The target was a DUF2203 domain-containing protein from Gemmatimonadaceae, and the sequence used may represent one domain of it. Its binding site ran along a largely helical surface, where aromatic and small nonpolar side chains lay among polar ones, and extended onto neighbouring loops and strands.

Target sequence: MTTTTHAPRDARPPITVEQANRMLPLVRRIVADLVADYRRWRDAVAAFEVHAASGRADPGDAAAARLQQTVQRLAADIQHYLGELAALGVECRGLDDGLVDFPGEVDGQRAYLCWKLGEPSVEWWHRPEAGFAGRQRLVPNDADAAGAAR

The starting design was an 85-residue minibinder that laid two helices against this surface.

Starting sequence: MEAERRRREEEEEARKRRLMELLLKLLAIYLQMMERQKKMEDEDGDDDEDYEREKEAEREFIERLAILLGIIMFFIQSLRERERR

A model of the two together, with the target as the first chain:
């Protein structure tokens, strides 16, 4: 009997290592754009602050208007990319370095399959409470045997 | 391994700290401009078109800054909610 009072954060079935690696070409593309846009967002906010601090605030100032519009557009784009990841059941944990978690399981228990932008494949996992800092390498024989497709 | 893990955590904290500092700087500018606008609105500049134009320009920039602050605060809050359990 499954009780809804103990439901995980995502009610979807656990993502297997094979499924995560099949999703990775799409996930990598989304995450790369997300990380780049987040850096640009921070830079645009910083540029607006420098402009505002200079005392050149003027309603006809095209630079201030452009920077505000850039900040707004990048925030919306980032939220859209986060929505795309969420629709895939993927959780973004770090926008600075492109860290994502795939809700899965290891040895029959809840776990996150962990991937970071720049890594060639999904090869790590961690318990929910351990986070990226406590991630461990997937044991190929155990994980592959449990989730291997022919 | 421990050193790499610690370095990553320090970098993340530094980035979050820099973003919060930037938000606080923008807020300080906003509050200063609001105070200055209040003083300018209390002054009569009917004979000075440049002064009245300055008051309008200040008001318009304050509105832009308020919108920007709202966007930034909402965005930061949404990111923090994603990171919390």
């Amino acid at each position: 009997m499954t009780t809804t009072t103990h439901a995980p954060r995502d009610a979807r079935p656990p993502i297997t290592v094979e499924q995560a690696n099949r999703m990775l070409p799409l996930v990598r593309r989304i995450v790369a754009d997300l990380v780049a846009d987040y850096r640009r967002w921070r830079d645009a906010v910083a540029a607006f602050e420098v402009h505002a601090a200079s005392g050149r605030a003027d309603p006809g100032d095209a630079a201030a208007a452009r920077l505000q519009q850039t900040v707004q557009r990048l925030a919306a784009d980032i939220q859209h990319y986060l929505g795309e990841l969420a629709a895939l059941g993927v959780e973004c944990r770090g926008l600075d370095d492109g860290l994502v978690d795939f809700p899965g399981e290891v040895d029959g228990q809840r776990a996150y399959l962990c991937w970071k932008l720049g890594e060639p494949s999904v090869e790590w996992w961690h318990r929910p409470e351990a986070g990226f800092a406590g991630r461990q390498r997937l044991v190929p024989n155990d994980a592959d045997a449990a989730g291997a497709a022919r | 391994m421990e050193a790499e893990r610690r370095r990553r955590e320090e970098e993340e904290e530094a980035r979050k700290r820099r973003l919060m500092e930037l938000l606080l700087k923008l807020l300080a500018i906003y509050l200063q401009m609001m105070e200055r606008q209040k003083k300018m609105e209390d002054e009569d500049g009917d004979d000075d078109e440049d002064y009245e134009r300055e008051k309008e320009a200040e008001r318009e920039f304050i509105e832009r800054l308020a919108i920007l602050l709202g966007i930034i605060m909402f965005f930061i809050q949404s990111l923090r909610e994603r990171e919390r359990r």

All structures were modelled rather than measured, so every effect on binding described here is a prediction. In each round, a script mutated the current lead, and the variant replaced it only if it ranked higher.

The first round introduced L22S into binder helix 1, where the leucine had rested against target V45, A46 and E49. Predicted affinity rose, and the variant became the current lead. The serine formed a hydrogen bond with target E49, and binder K25 gained a salt bridge to the same glutamate. This part of the site probably suited polar partners for the carboxylate better than a leucine.

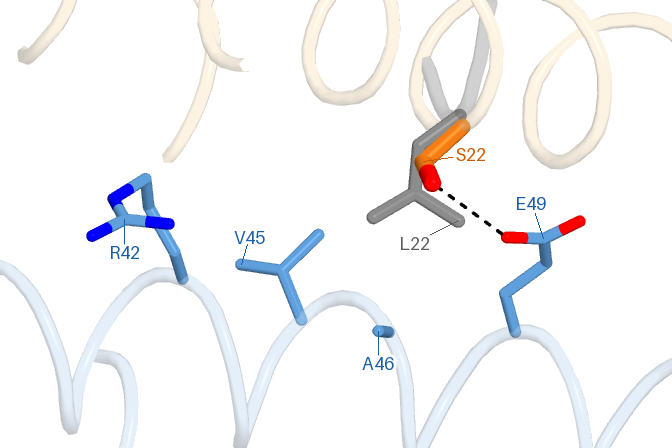
L22S beside target V45, A46 and E49, with the old side chain in gray, the new one in orange and target residues in blue. Each close-up shows one of several predicted models, with close polar atoms joined by dashes; the text goes by what most predictions agree on, which may be fewer bonds.

Round 2 combined R15E with R64G. Binder R15 had formed a salt bridge with target D96 while lying near the like-charged R42, and binder R64 had touched target A64 and A65 and hydrogen-bonded to Q68. The variant ranked far lower and was discarded. No reliable binding arrangement emerged. Glycine removes side-chain contacts and tends to destabilize helices, which may have contributed, but the two mutations were not separated.

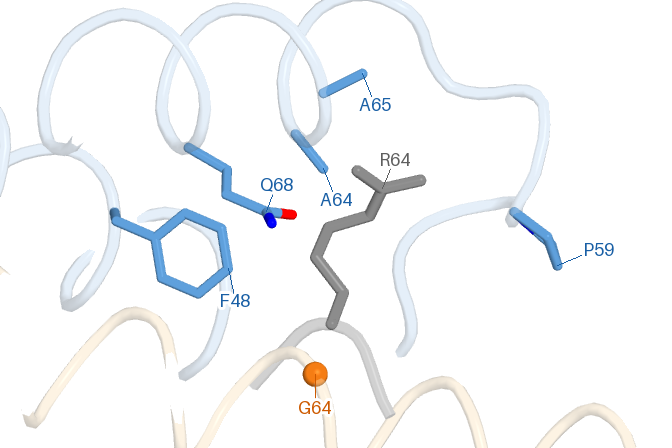
R64G superimposed on the earlier design's pose, near target A64, A65 and Q68.

In round 3, R15E was paired with I29E, which replaced an isoleucine lying against target A52 and A53. The predicted loss was large, and the current lead was kept. Again the binder could not be placed with confidence. A carboxylate against two alanines would plausibly shed water without finding a compensating partner, although the pairing left the responsible mutation uncertain.

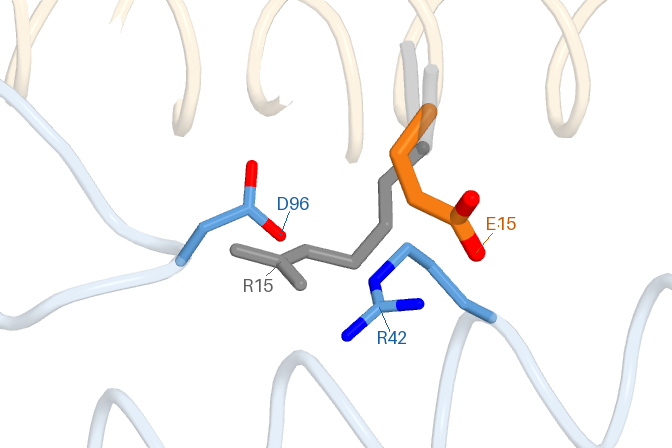
R15E overlaid on the earlier design's pose, with target R42 and D96.

Round 4 reversed two charges through R5E and E60R, at positions that had only grazed target F132 and P59, respectively. The ranking was essentially unchanged, so neither was retained. Binder E5 settled against target F132 and A133, whereas binder R60 found no lasting partner and R64 lost its hydrogen bond to target Q68. Charge at these peripheral positions appeared to matter little, unless opposing effects cancelled.

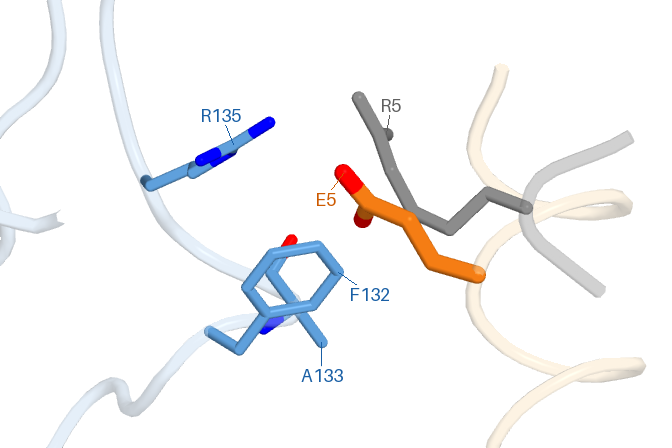
R5E near target F132, A133 and R135.

E54H and E83P were tested together in round 5. Binder E54 had made a salt bridge with target R56, and binder E83 had lightly touched target R93, G94 and L95. Predicted affinity fell sharply, and both mutations were dropped. The complex was too uncertain for its contacts to be read. Loss of the ion pair could have been responsible, as could distortion of the end of helix 2 by proline, which lacks a backbone amide hydrogen.

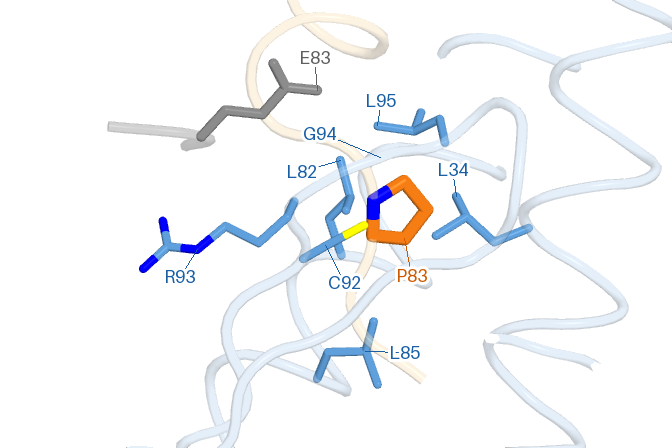
E83P placed on the earlier design's pose, near target R93, G94 and L95.

Round 6 made the single mutation E60Y, at the glutamate that skimmed target P59. This variant was inferior by the score and was set aside. The tyrosine made only glancing contact with target D61 and A65, and binder R64 lost its packing against target A64, although binder R8 gained a salt bridge to target D97. Because arginine had been tolerated here alongside R5E, a poorly buried aromatic ring seemed a likelier cause than the missing negative charge.

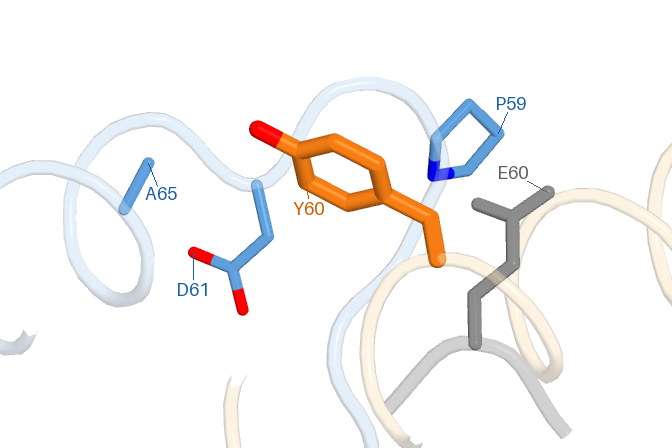
E60Y with target P59, D61 and A65.

Round 7 brought A57N and S78F into helix 2. Binder A57 had lain against target P59, and binder S78 had hydrogen-bonded to target Q79. The variant was expected to be a stronger binder and became the current lead. The asparagine only brushed target D58, P59 and G60, while the phenylalanine packed against target L82 and L95. Binder I71 also gained contacts with target W41 and V71, though binder R15 lost its salt bridge. Broader nonpolar packing may have explained the improvement, but neither mutation could be credited alone.

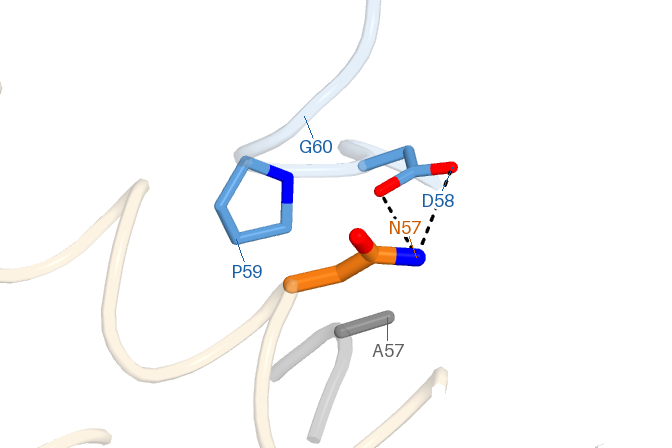
A57N next to target D58, P59 and G60.

In round 8, the mutations were L68Y and R82T. Binder L68 had sat among target F48, Q68 and V71, while binder R82 had engaged target R93 through packing and a backbone hydrogen bond. A large predicted loss followed, and the pair was rejected. No dependable pose was obtained. Tyrosine may have been too bulky and polar for the leucine's place in the middle of the interface, and threonine is also less favourable than arginine in a helix.

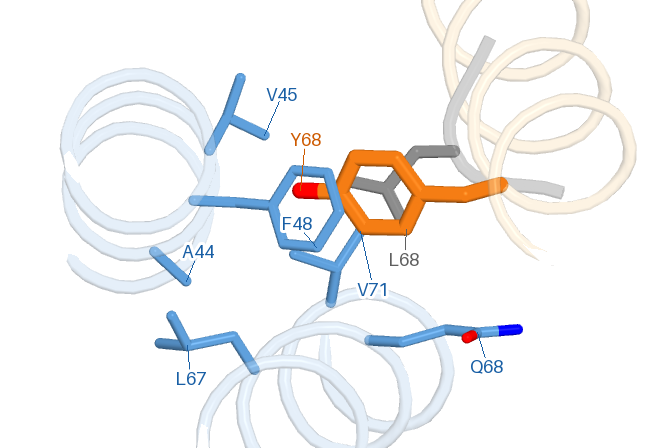
L68Y among target V45, F48, Q68 and V71.

Round 9 examined E81K, at a position with no persistent target contact. Predicted affinity held about level, and the current lead stayed in place. The lysine likewise found no partner, which probably explained why the charge reversal mattered so little. Binder R15 regained its salt bridge with target D96 without evident benefit.

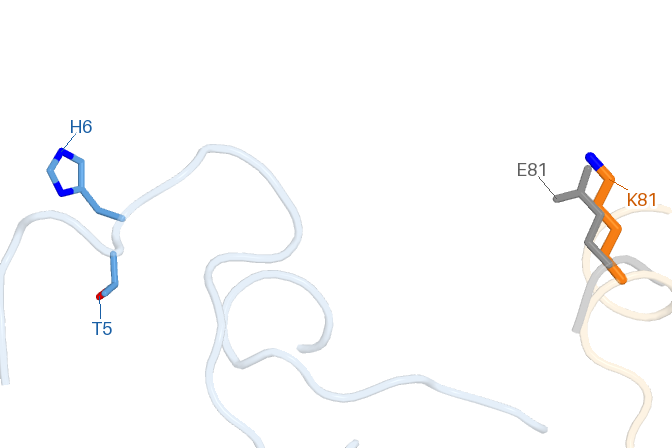
E81K shown with target T5 and H6.

Round 10 joined R15E to M33F. In the current lead, binder R15 lay against the positively charged target R42, and binder M33 had no stable contact with the target. The variant ranked higher, and both mutations were carried forward. Binder E15 formed a salt bridge with target R42 and a hydrogen bond with target Y38, despite remaining close to the acidic D96 of the target. Binder F33 covered the target loop at G55, R56 and A57. Exchanging repulsion for attraction was a plausible contribution, though it was not isolated. The result also suggested that the losses in rounds 2 and 3 had depended on the accompanying mutations or on the earlier background.

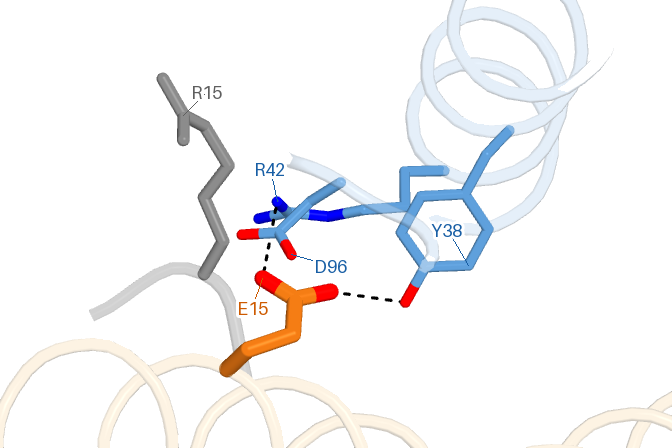
R15E with target Y38, R42 and D96.

In round 11, F61L replaced a ring that touched target F48, H51, A52, A57 and A64. The variant was comparable by the score and was not adopted. Leucine kept the contacts with target F48 and A57, and binder I29 reached target A53. A smaller hydrophobic side chain was apparently sufficient here.

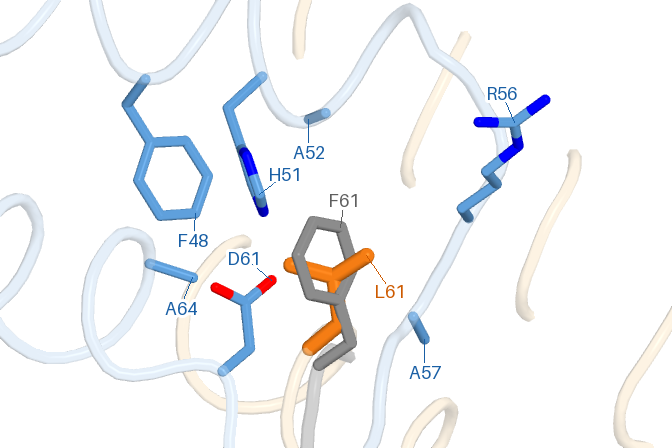
F61L among target F48, H51, A52, A57 and A64.

Round 12 introduced R36Q, where the arginine had hydrogen-bonded to the backbone of target G55. There was no clear predicted gain or loss, so the arginine remained. The shorter glutamine made no sustained contact. The original bond was probably worth little, as is common where water competes for the same groups.

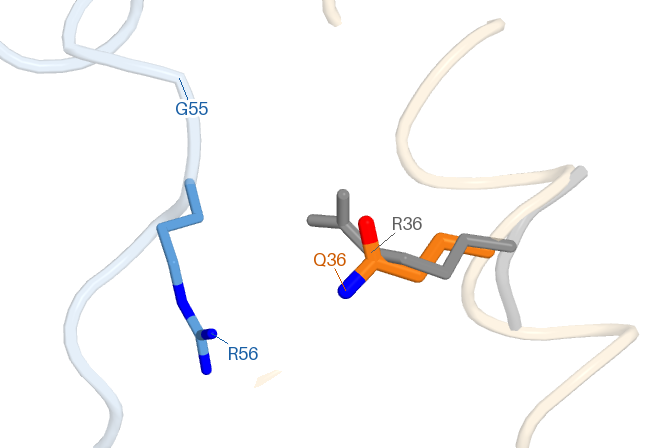
R36Q near target G55 and R56.

I29S and L65I followed in round 13, altering residues that rested on target A52 and F48, respectively. The ranking hardly moved, and the current lead was retained. Each new side chain kept its predecessor's partner, although binder K25 lost its salt bridge with target E49. Tolerance of serine suggested that any harm from I29E in round 3 had come from the glutamate's charge or length more than from removal of the isoleucine.

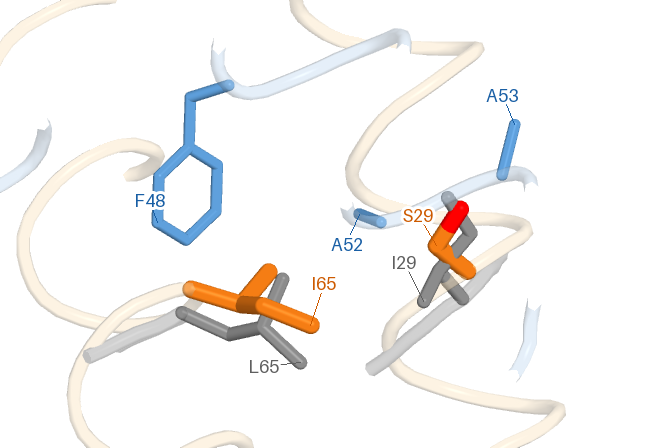
I29S and L65I beside target F48, A52 and A53.

Round 14 placed R85Q at the binder's C terminus. The arginine had formed a salt bridge with target E91 and a hydrogen bond with target Y112, but had also approached the like-charged R93 of the target. Predicted affinity was about the same, and the mutation was not kept. Glutamine made only faint contacts in this region, so lost attraction and relieved repulsion may have balanced.

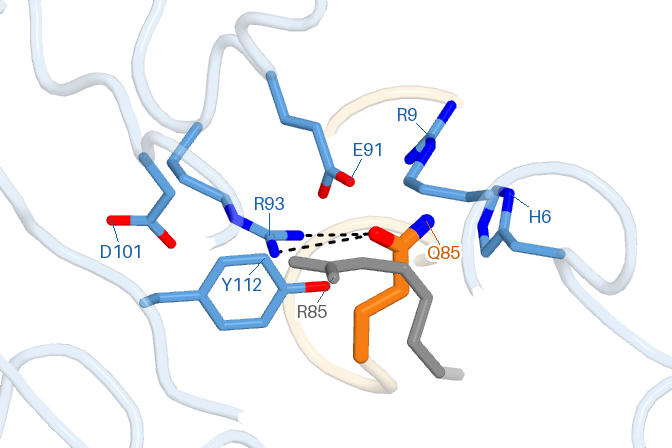
R85Q with target E91, R93 and Y112.

In round 15, R82V changed the residue that lay against target R93 and shared a backbone hydrogen bond with it. The variant ranked alongside the current lead without displacing it. Valine preserved both interactions, which evidently did not require arginine. Since valine resembles threonine in shape, this pointed indirectly to L68Y as the main liability in round 8.

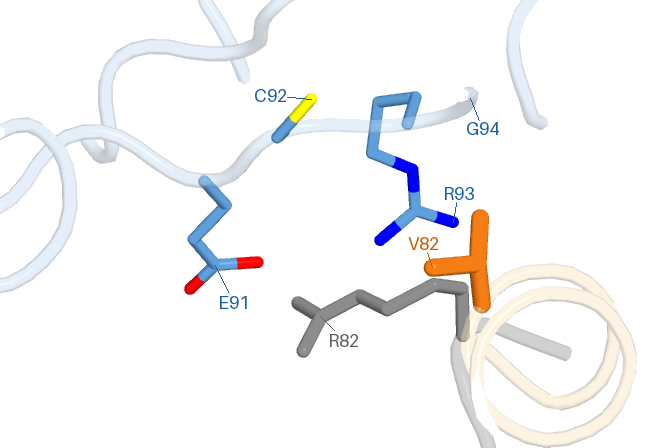
R82V beside target E91, C92, R93 and G94.

Round 16 tested E15D, shortening the side chain that contacted target Y38, R42 and D96. The variant was expected to bind about equally well, and glutamate was retained. Aspartate maintained the hydrogen bond to target Y38 and the salt bridge to target R42, suggesting that either acidic residue could serve.

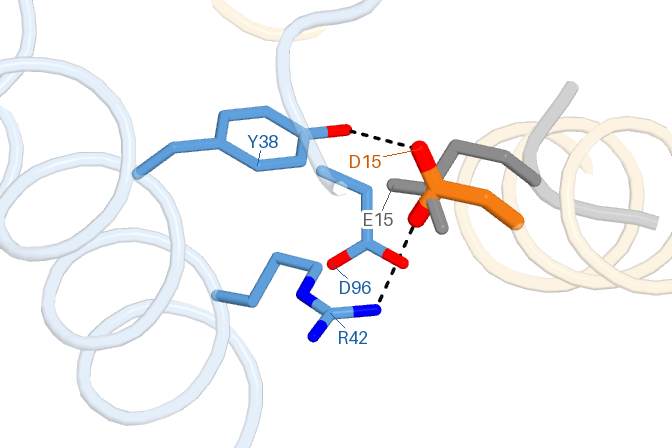
E15D near target Y38, R42 and D96.

Round 17 combined F33V and F78Q. Binder F33 had covered target G55, R56 and A57, and binder F78 had leaned on target L82 and L95. Predicted affinity changed little, and the current lead stood. The valine had no steady partner and the glutamine only grazed target L82, while binder R82 gained contact with that leucine and binder E4 with target F132. These contacts did not readily explain the neutral result, which cautioned against attributing the gains of rounds 7 and 10 to the phenylalanines.

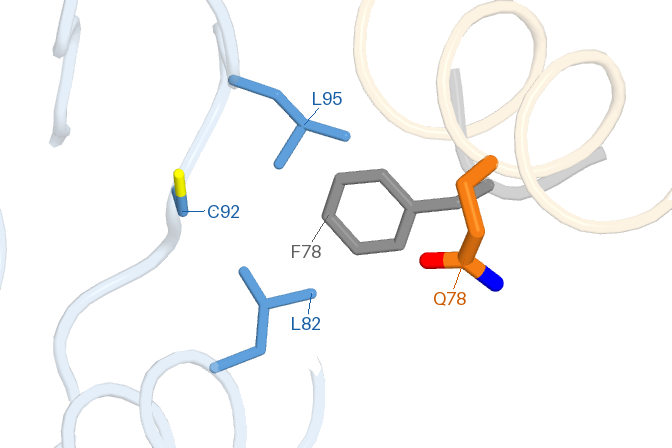
F78Q with target L82, C92 and L95.

The best design overall was therefore the one from round 10, carrying R15E, L22S, M33F, A57N and S78F. It ranked far higher than the starting design, and its interface was predicted with confidence.

Final sequence: MEAERRRREEEEEAEKRRLMESLLKLLAIYLQFMERQKKMEDEDGDDDEDYEREKENEREFIERLAILLGIIMFFIQFLRERERR

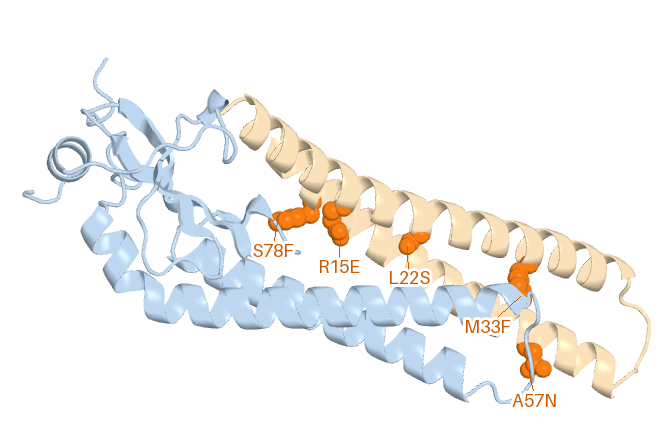
The whole final complex, with the target in pale blue, the binder in pale orange and side chains that differ from the start as orange spheres.

Taken together, the predictions favoured a helical binder with a hydrophobic centre and matched polar groups beside it. In the model, binder L19, I71, I72 and F75 gathered around target W41, and binder L26, F61, L65 and L68 around target F48, although most of these positions were never varied. Leucine sufficed at binder position 61, and isoleucine was tolerated at 65. The clearest preference was for a small hydrogen-bonding residue at binder position 22, facing target E49, as L22S was the only mutation to give a predicted gain alone. An acidic residue at binder position 15 complemented target Y38 and R42. Phenylalanines at binder positions 33 and 78 extended the packing but appeared replaceable, and positions 36, 81, 82 and 85 each accepted a substitution. The predictions argued against tyrosine at binder position 60. Less certainly, because the evidence came from paired mutations, they also disfavoured tyrosine at 68, glutamate at 29, removal of the salt bridge from binder E54 to target R56, and glycine or proline within helix 2.